Q: The target is a PAS domain-containing protein from Bacillota: MSDTEYFDFFKGIVDSEEGPIVICNLDYRIVYANPAANTYYSTVSPLEGKLLESLMDEEMMSKVVMSVEWFKEDKKNNKVYALHDSKHNVDMYILAIRKHNEKLIGFYGRREDRNPDRGRQFDLD
The starting nanobody, numbered sequentially, is: QLQLVESGGGLVQAGGSMRLSCAASRNIRVLSTGWHRQAPGKQRELVAKIFVHKIDYADSVKGRFTISRDNTKNTVYLQMNSLKVEDTAVYYCAAYLPISGLTYWGQGTQVTVSS

A model of the two together, with the target as the first chain:
């Protein structure tokens, strides 16, 4: 499989996620945002190339910076629970991106929707 | 505890330049860092601050002063150009942790601008 084919597959997974995903380098610049993220932050879209602090206040940005500094301390440090949004019943996480499970190259934010799933089901009866 | 140590102050003629440094005892990436100053008989005022990429200056110093920091050295700098007598003050390094609301202060360094 070529590098372009791998890219298309992995991008397809990220793009099919219903929740916003924002991917940043270690200079806190957004290098990719999935369609859901550009919809969620529509007033500042497109997100790619923008500085992450343009999306959040100083308190939240400080949590992001603390999380990334923690990722730098040990390669086992990979996931931070950032906050719970009780209005939408969503948990927000910050996750490390590593090359070869060692070198920190970036991080991303994603959400866990805690509401009951009302989506499509198969009836196997 | 975070400790902040300023250096670089002193006497300078009007129109001259001076660079202040502030060495921090710990990683400053998580902090909003900057400089305040207090002239005799006046209240302490913000001069400049930097957090990640966002930089803010007091109107009175825009275009003349430049804040920067070197995260590998945990050091914040204030380059002061085109100095005026009105810039005479004690300059304090400050670091603010947004999550806790705590502010840490250095001991201050005197800058005196003579005409």
């Amino acid at each position: 499989m070529s590098d372009t084919e791998y890219f298309d597959f992995f991008k397809g997974i990220v793009d099919s996620e219903e929740g916003p995903i924002v991917i940043c380098n270690l200079d806190y610049r957004i290098v990719y945002a999935n369609p859901a993220a550009n919809t969620y932050y529509s007033t500042v879209s497109p997100l790619e190339g923008k500085l992450l602090e343009s999306l959040m206040d100083e308190e939240m940005m400080s949590k992001v910076v603390m999380s990334v500094e923690w990722f730098k301390e040990d390669k086992k440090n990979n996931k931070v629970y950032a906050l719970h949004d009780s209005k939408h019943n969503v948990d927000m996480y910050i996750l490390a991106i590593r090359k070869h499970n060692e070198k920190l190259i970036g991080f991303y934010g994603r959400r866990e929707d805690r509401n009951p799933d009302r989506g499509r089901q198969f009836d196997l009866d | 505890q975070l400790q902040l140590v300023e250096s670089g102050g002193g006497l300078v003629q009007a129109g001259g330049s001076m660079r202040l440094s502030c060495a921090a005892s710990r990683n400053i990436r998580v902090l909003s860092t900057g400089w305040h100053r207090q002239a005799p008989g006046k209240q302490r005022e913000l001069v400049a601050k930097i957090f990640v990429h966002k930089i803010d200056y007091a109107d009175s110093v825009k275009g003349r002063f430049t804040i920067s920091r070197d995260n590998t050295k945990n050091t914040v700098y204030l380059q002061m150009n085109s100095l005026k007598v009105e810039d005479t003050a004690v300059y304090y390094c400050a670091a603010y942790l947004p999550i806790s609301g705590l502010t840490y202060w250095g001991q201050g360094t005197q800058v005196t601008v003579s005409s």

A: Every structure and binding outcome here is predicted rather than measured.

Q: Assume the nanobody's CDR2 gets tyrosine in place of Val52 and lysine in place of His53. The valine touches target Tyr28, Glu53 and Met61; the histidine touches target Leu51 and hydrogen-bonds to Asp27 and Glu53. Is binding predicted to drop?

A: Yes, sharply, so the starting design remains the incumbent. No reliable pose emerges. Crowding or lost hydrogen bonds could be responsible, but the two mutations cannot be separated.

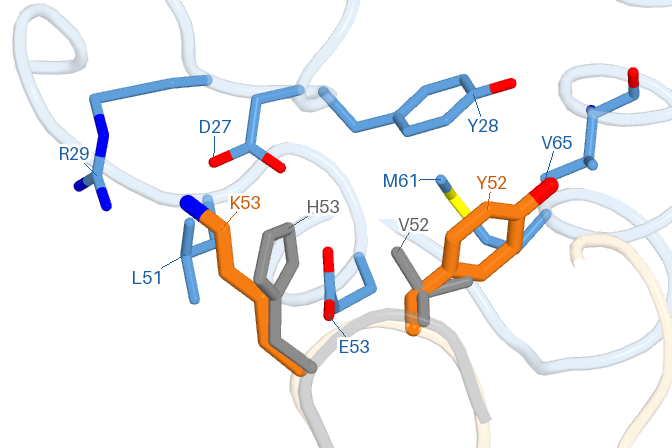
Tyrosine in place of Val52 and lysine in place of His53, overlaid on the earlier pose near target Asp27, Tyr28 and Glu53, with old side chains gray, new ones orange and target residues blue. The close-ups each come from a single predicted structure, whose polar contacts are dashed; the text goes by what most predictions agree on, which may be fewer bonds.

Q: In CDR1, Arg29 forms a salt bridge with target Glu69 and lies near the target's like-charged Lys72. Can alanine in place of Arg29 be regarded as beneficial?

A: No, it is predicted to be inconsequential and is not kept. Alanine still touches Glu69. Losing the attraction may be offset by losing the repulsion.

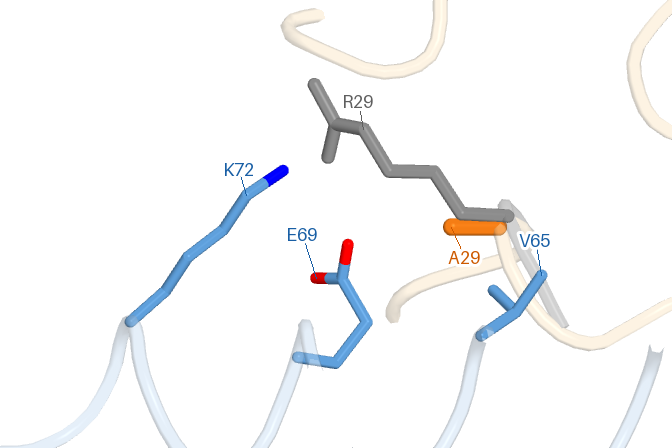
Alanine in place of Arg29, near target Glu69 and Lys72.

Q: At that same site beside target Glu69, does the mutant with tyrosine in place of Arg29 bind more tightly than the incumbent?

A: No, far less tightly in the prediction, and its placement is uncertain. A bulky ring may not fit where a flexible or small side chain does.

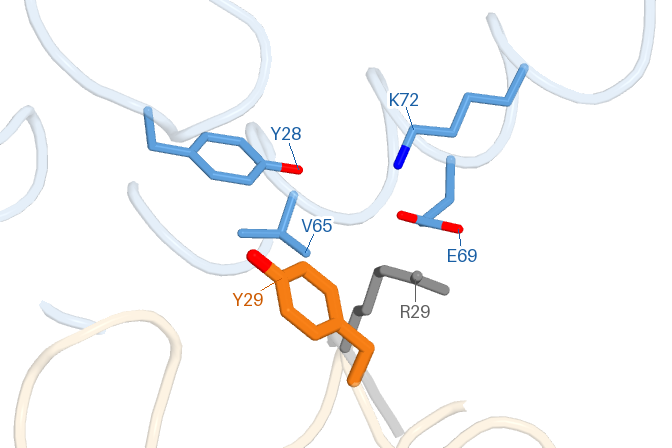
Tyrosine in place of Arg29, near target Val65, Glu69 and Lys72.

Q: CDR1's Val30 rests against target Val65 and Met66, with a backbone hydrogen bond to Ser62. Is proline in place of Val30 an improvement?

A: Yes, a predicted improvement, and this mutant becomes the incumbent. The contacts are unchanged, so proline may help by stiffening the loop in a shape that suits the target's helix.

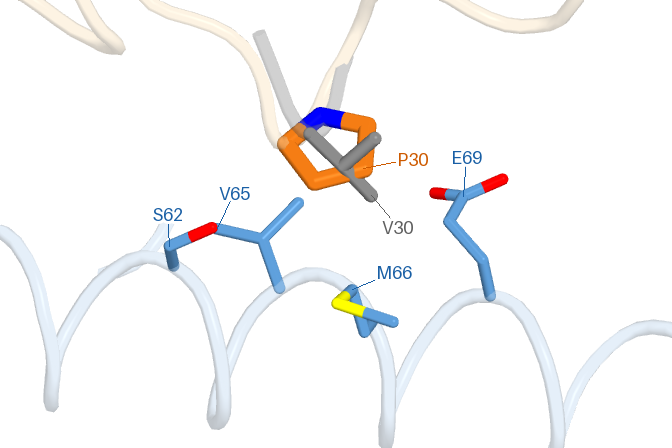
Proline in place of Val30, near target Ser62, Val65 and Met66.

Q: CDR1's Asn27 hydrogen-bonds to target Glu69. Is histidine in place of Asn27 better, worse or the same?

A: Far worse for predicted binding, with no dependable pose. The ring may fit poorly where a slimmer amide sits comfortably.

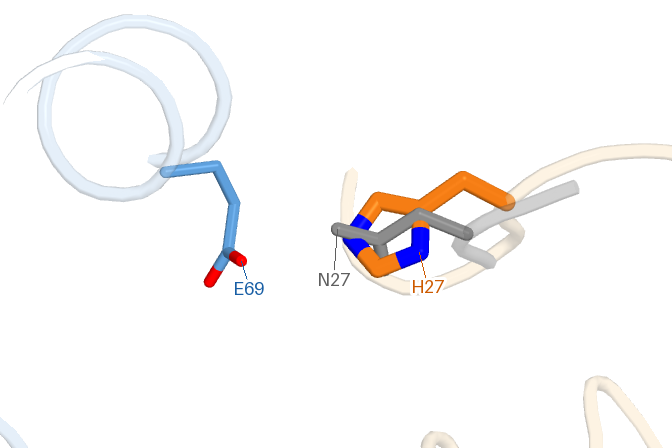
Histidine in place of Asn27, near target Glu69.

Q: CDR2's Phe51 lies against target Glu58, Met61 and Ser62, while its neighbour His53 bonds to target Asp27 and Glu53. Could arginine in place of Phe51 and leucine in place of His53 give a tighter hold?

A: No, a far looser hold is expected, and the binder cannot be placed reliably. Leucine cannot make side-chain hydrogen bonds, and arginine may pack poorly on methionine; either could matter.

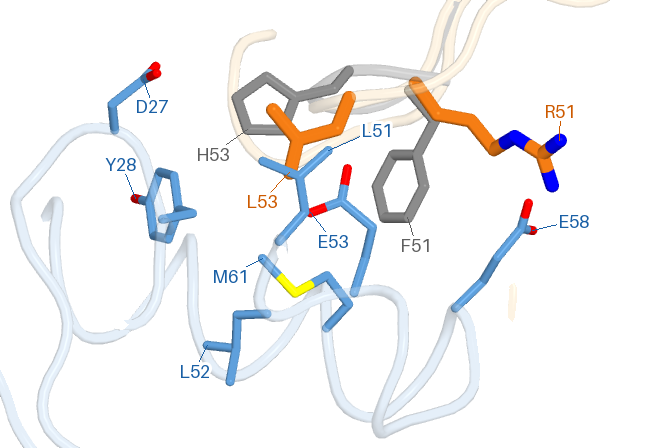
Arginine in place of Phe51 and leucine in place of His53, overlaid on the earlier pose near target Asp27, Glu53 and Met61.

Q: Assume histidine in place of Asn27, the partner of target Glu69, comes with asparagine in place of Lys49, a CDR2 residue grazing target Glu58. Is binding predicted to drop?

A: Yes, steeply, with no trustworthy pose. The histidine alone does similar damage, so this says little about position 49.

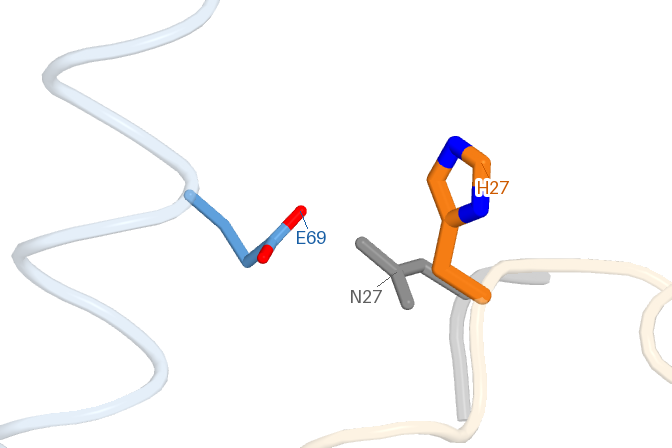
Histidine in place of Asn27, overlaid on the earlier pose near target Glu69.

Q: The binder's Arg29 pairs with target Glu69, while CDR3's Gly101 makes no lasting contact. Can alanine in place of Arg29 plus lysine in place of Gly101 be regarded as beneficial?

A: Yes, the pair is predicted to help, and both join the incumbent. Ala29 touches target Glu69, and binder Asn27 now packs there too. Lys101 finds no steady partner, though its charge may suit this acidic surface. Alanine alone is neutral in the starting design, which hints at a role for lysine without isolating it.

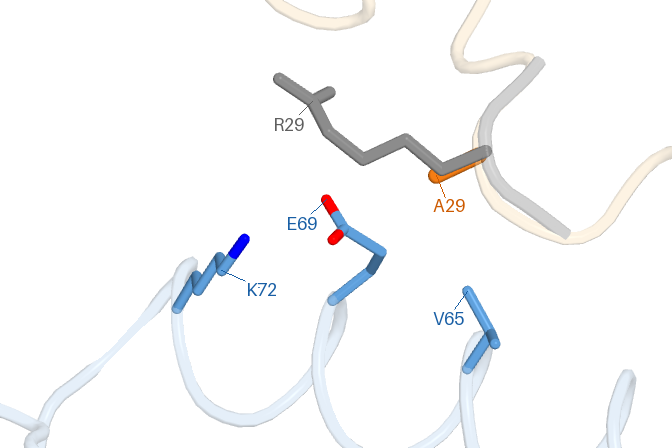
Alanine in place of Arg29, near target Val65, Glu69 and Lys72.

Q: In CDR3, Pro98 touches target Glu58 and Ser62, and Ile99 touches target Ser62, Lys63 and Met66. Is asparagine in place of Pro98 with aspartate in place of Ile99 an improvement?

A: No, it is a predicted step backward. Asn98 makes no stable contact, and Asp99 sits near target Glu59. Lost packing and repulsion between the acids are both plausible causes.

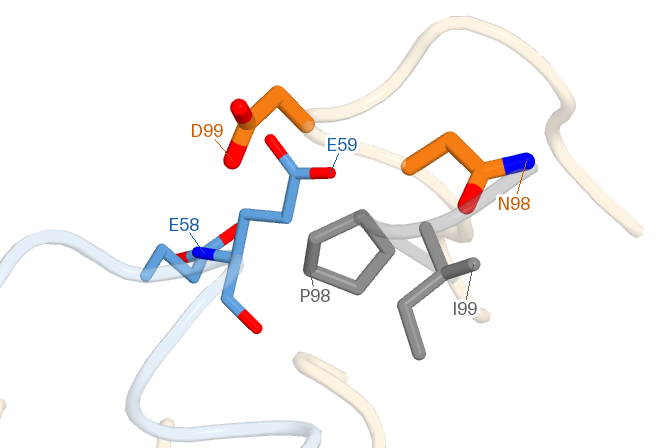
Asparagine in place of Pro98 and aspartate in place of Ile99, near target Glu58 and Glu59, with the old binder overlaid on the new pose.

Q: Binder His53 hydrogen-bonds to target Asp27 and Glu53. Does the mutant with tyrosine in place of His53 bind more tightly?

A: No, it is modelled to bind far less tightly. Tyrosine touches target Asp27 and Leu51, but the hydrogen bonds vanish, and binder Val52 loses contact with target Glu53. A ring alone seems insufficient without histidine's well-placed nitrogens.

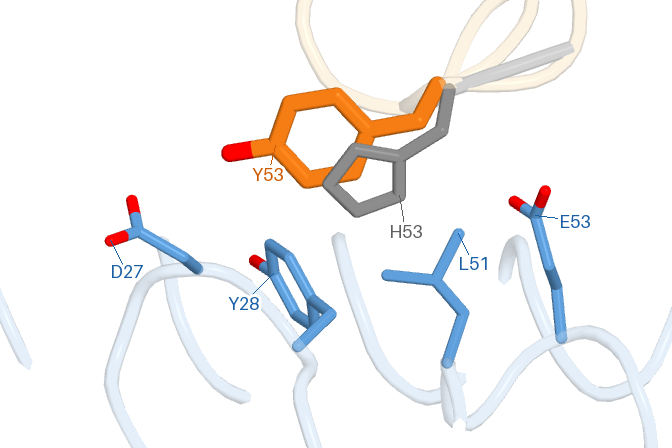
Tyrosine in place of His53, near target Asp27, Leu51 and Glu53.

Q: Binder Asn27 bonds to and rests on target Glu69, while CDR3's Tyr96 just brushes target Glu58. Is histidine in place of Asn27 with lysine in place of Tyr96 better, worse or the same?

A: Worse, by prediction. His27 only grazes target Glu73, Lys96 has no regular partner, and binder Ile99 loses target Ser62. Histidine is the likelier culprit, given its effect alone.

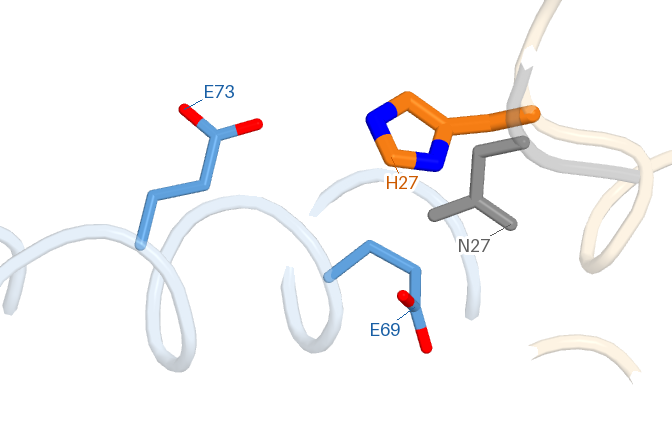
Histidine in place of Asn27, near target Glu69 and Glu73.

Q: Binder Pro30 meets target Ser62, Val65 and Met66, while CDR3's Thr103 has no steady contact. Could valine in place of Pro30 and glutamate in place of Thr103 tighten the hold?

A: No, the computed hold is looser. Val30 touches target Ser62 and Met66 without the backbone hydrogen bond, binder Asn27 stops packing against target Glu69, and Glu103 stays unengaged. This fits proline's earlier advantage, though the added negative charge may contribute.

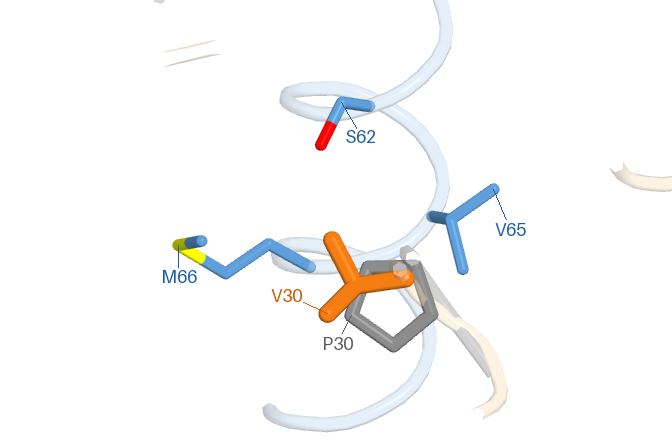
Valine in place of Pro30, near target Ser62, Val65 and Met66.

Q: Assume glutamine in place of Leu102, a CDR3 residue with no consistent target contact. Is binding predicted to drop?

A: No, it is predicted to stay level, and the incumbent stands. Glutamine also stays clear of the target, probably explaining the indifference.

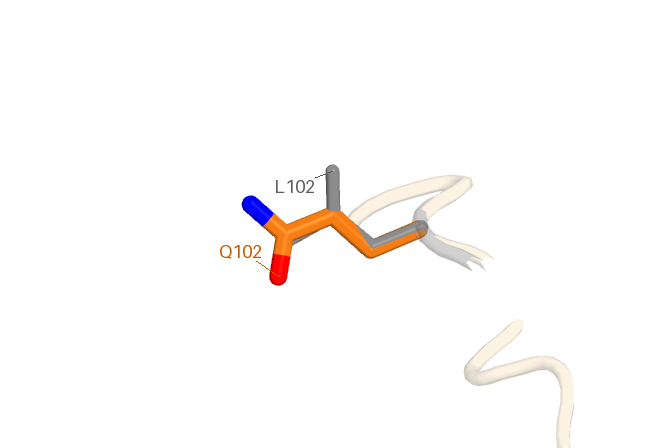
Glutamine in place of Leu102, with no target residue close enough to draw.

Q: Binder Pro30 and Ile99 both meet target Ser62 and Met66, among other helix residues. Can glutamine in place of Pro30 with leucine in place of Ile99 be regarded as beneficial?

A: No, the pair is predicted to be highly detrimental. Gln30 keeps proline's contacts, but Leu99 touches only target Glu59 and Lys63, and binder Pro98 loses target Ser62. A floppier CDR1, a shifted CDR3 or both could explain it.

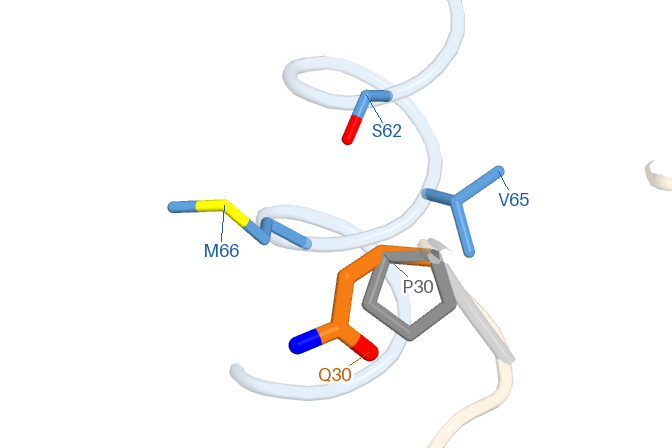
Glutamine in place of Pro30, near target Ser62, Val65 and Met66.

Q: CDR3's Leu97 only skims target Ser62. Does the mutant with asparagine in place of Leu97 bind more tightly?

A: Yes, more tightly in the prediction, and it becomes the incumbent. Asn97 itself has no steady contact, but binder Pro30 now packs against target Ser62, and binder Lys101 forms a salt bridge with target Glu59. The benefit may be indirect, through loop shape, and these contacts need not be its cause.

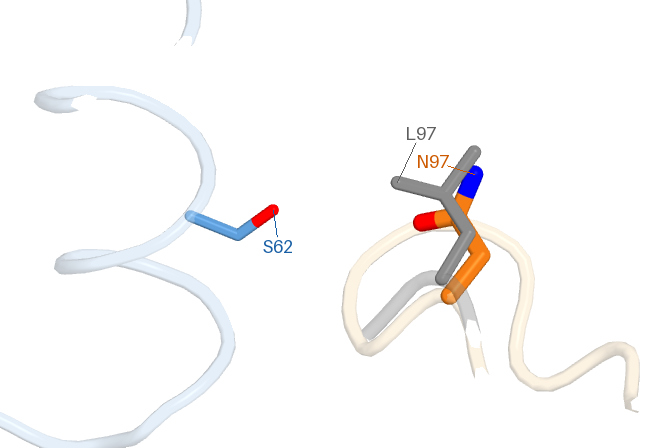
Asparagine in place of Leu97, near target Ser62.

Q: Binder Asn27 still hydrogen-bonds to target Glu69. Is glutamine in place of Asn27 an improvement?

A: No, it is predicted to be on par, so asparagine stays. Glutamine touches Glu69 without the hydrogen bond, suggesting that fit matters more here than the bond.

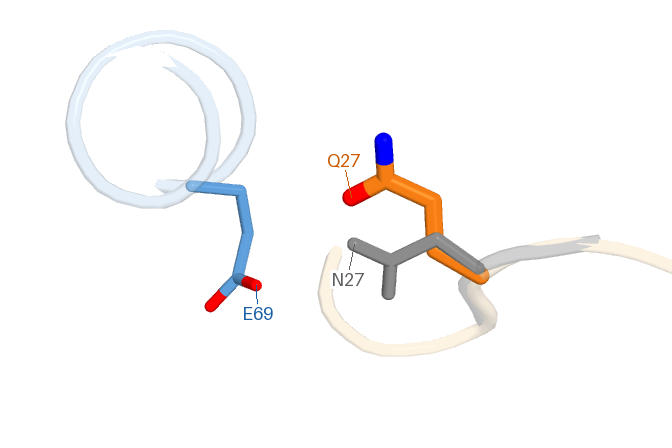
Glutamine in place of Asn27, near target Glu69.

Q: Binder Phe51 covers target Glu58, Met61 and Ser62. Is tryptophan in place of Phe51 better, worse or the same?

A: Worse, as modelled. Tryptophan keeps target Glu58 and Met61 but trades Ser62 for Glu53, while binder His53 gains contact with target Tyr28. The larger ring may nudge CDR2 out of its preferred seat.

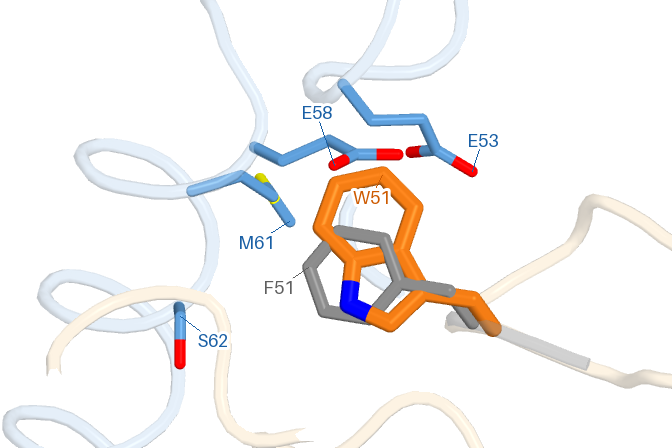
Tryptophan in place of Phe51, near target Glu53, Glu58, Met61 and Ser62.

Q: Binder Tyr96 lightly touches target Glu58. Could asparagine in place of Tyr96 give a tighter hold?

A: No, the expected hold stays similar, and tyrosine is retained. Asn96 makes no lasting contact. Binder Pro30's packing on target Ser62 and binder Lys101's salt bridge both disappear, so neither seems essential.

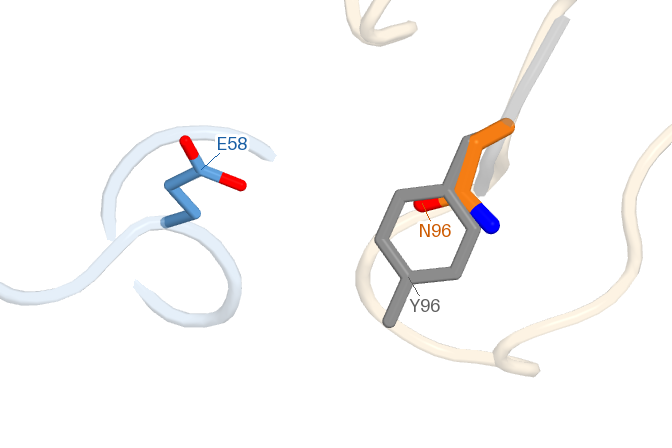
Asparagine in place of Tyr96, near target Glu58.

Q: Which design ranks best overall?

A: The one with alanine in place of Arg29, proline in place of Val30, asparagine in place of Leu97 and lysine in place of Gly101. It is predicted to bind far better than the start, with a confidently modelled interface: QLQLVESGGGLVQAGGSMRLSCAASRNIAPLSTGWHRQAPGKQRELVAKIFVHKIDYADSVKGRFTISRDNTKNTVYLQMNSLKVEDTAVYYCAAYNPISKLTYWGQGTQVTVSS

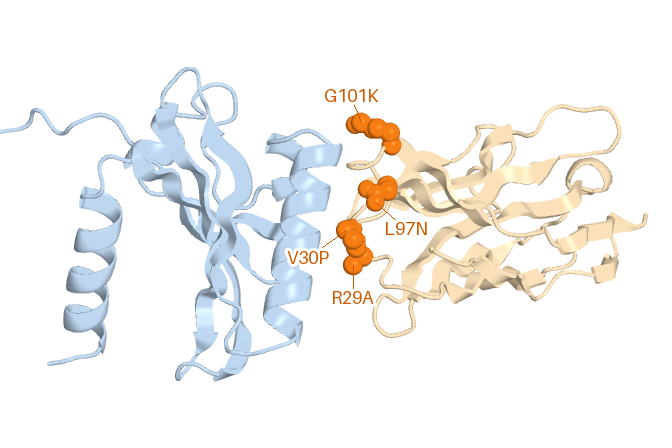
The final complex, with the target pale blue, the binder pale orange and side chains that differ from the start as orange spheres.

Q: What does this target want from a binder?

A: The predictions favor a closely fitted CDR2: Phe51 and Val52 against target Met61, and His53 hydrogen-bonding to target Asp27 and Glu53. In CDR1 they favor a rigid proline at 30 against the target's helix, with an amide at 27 and alanine or arginine at 29 beside target Glu69. In CDR3 they favor nonpolar Pro98 and Ile99 around target Ser62, asparagine over leucine at 97, and possibly a positive charge at 101, while 96 and 102 tolerate an amide.

They disfavor histidine at binder position 27, tyrosine at 29 or 53, tryptophan at 51 and, less certainly, an acid at 99 facing target Glu59.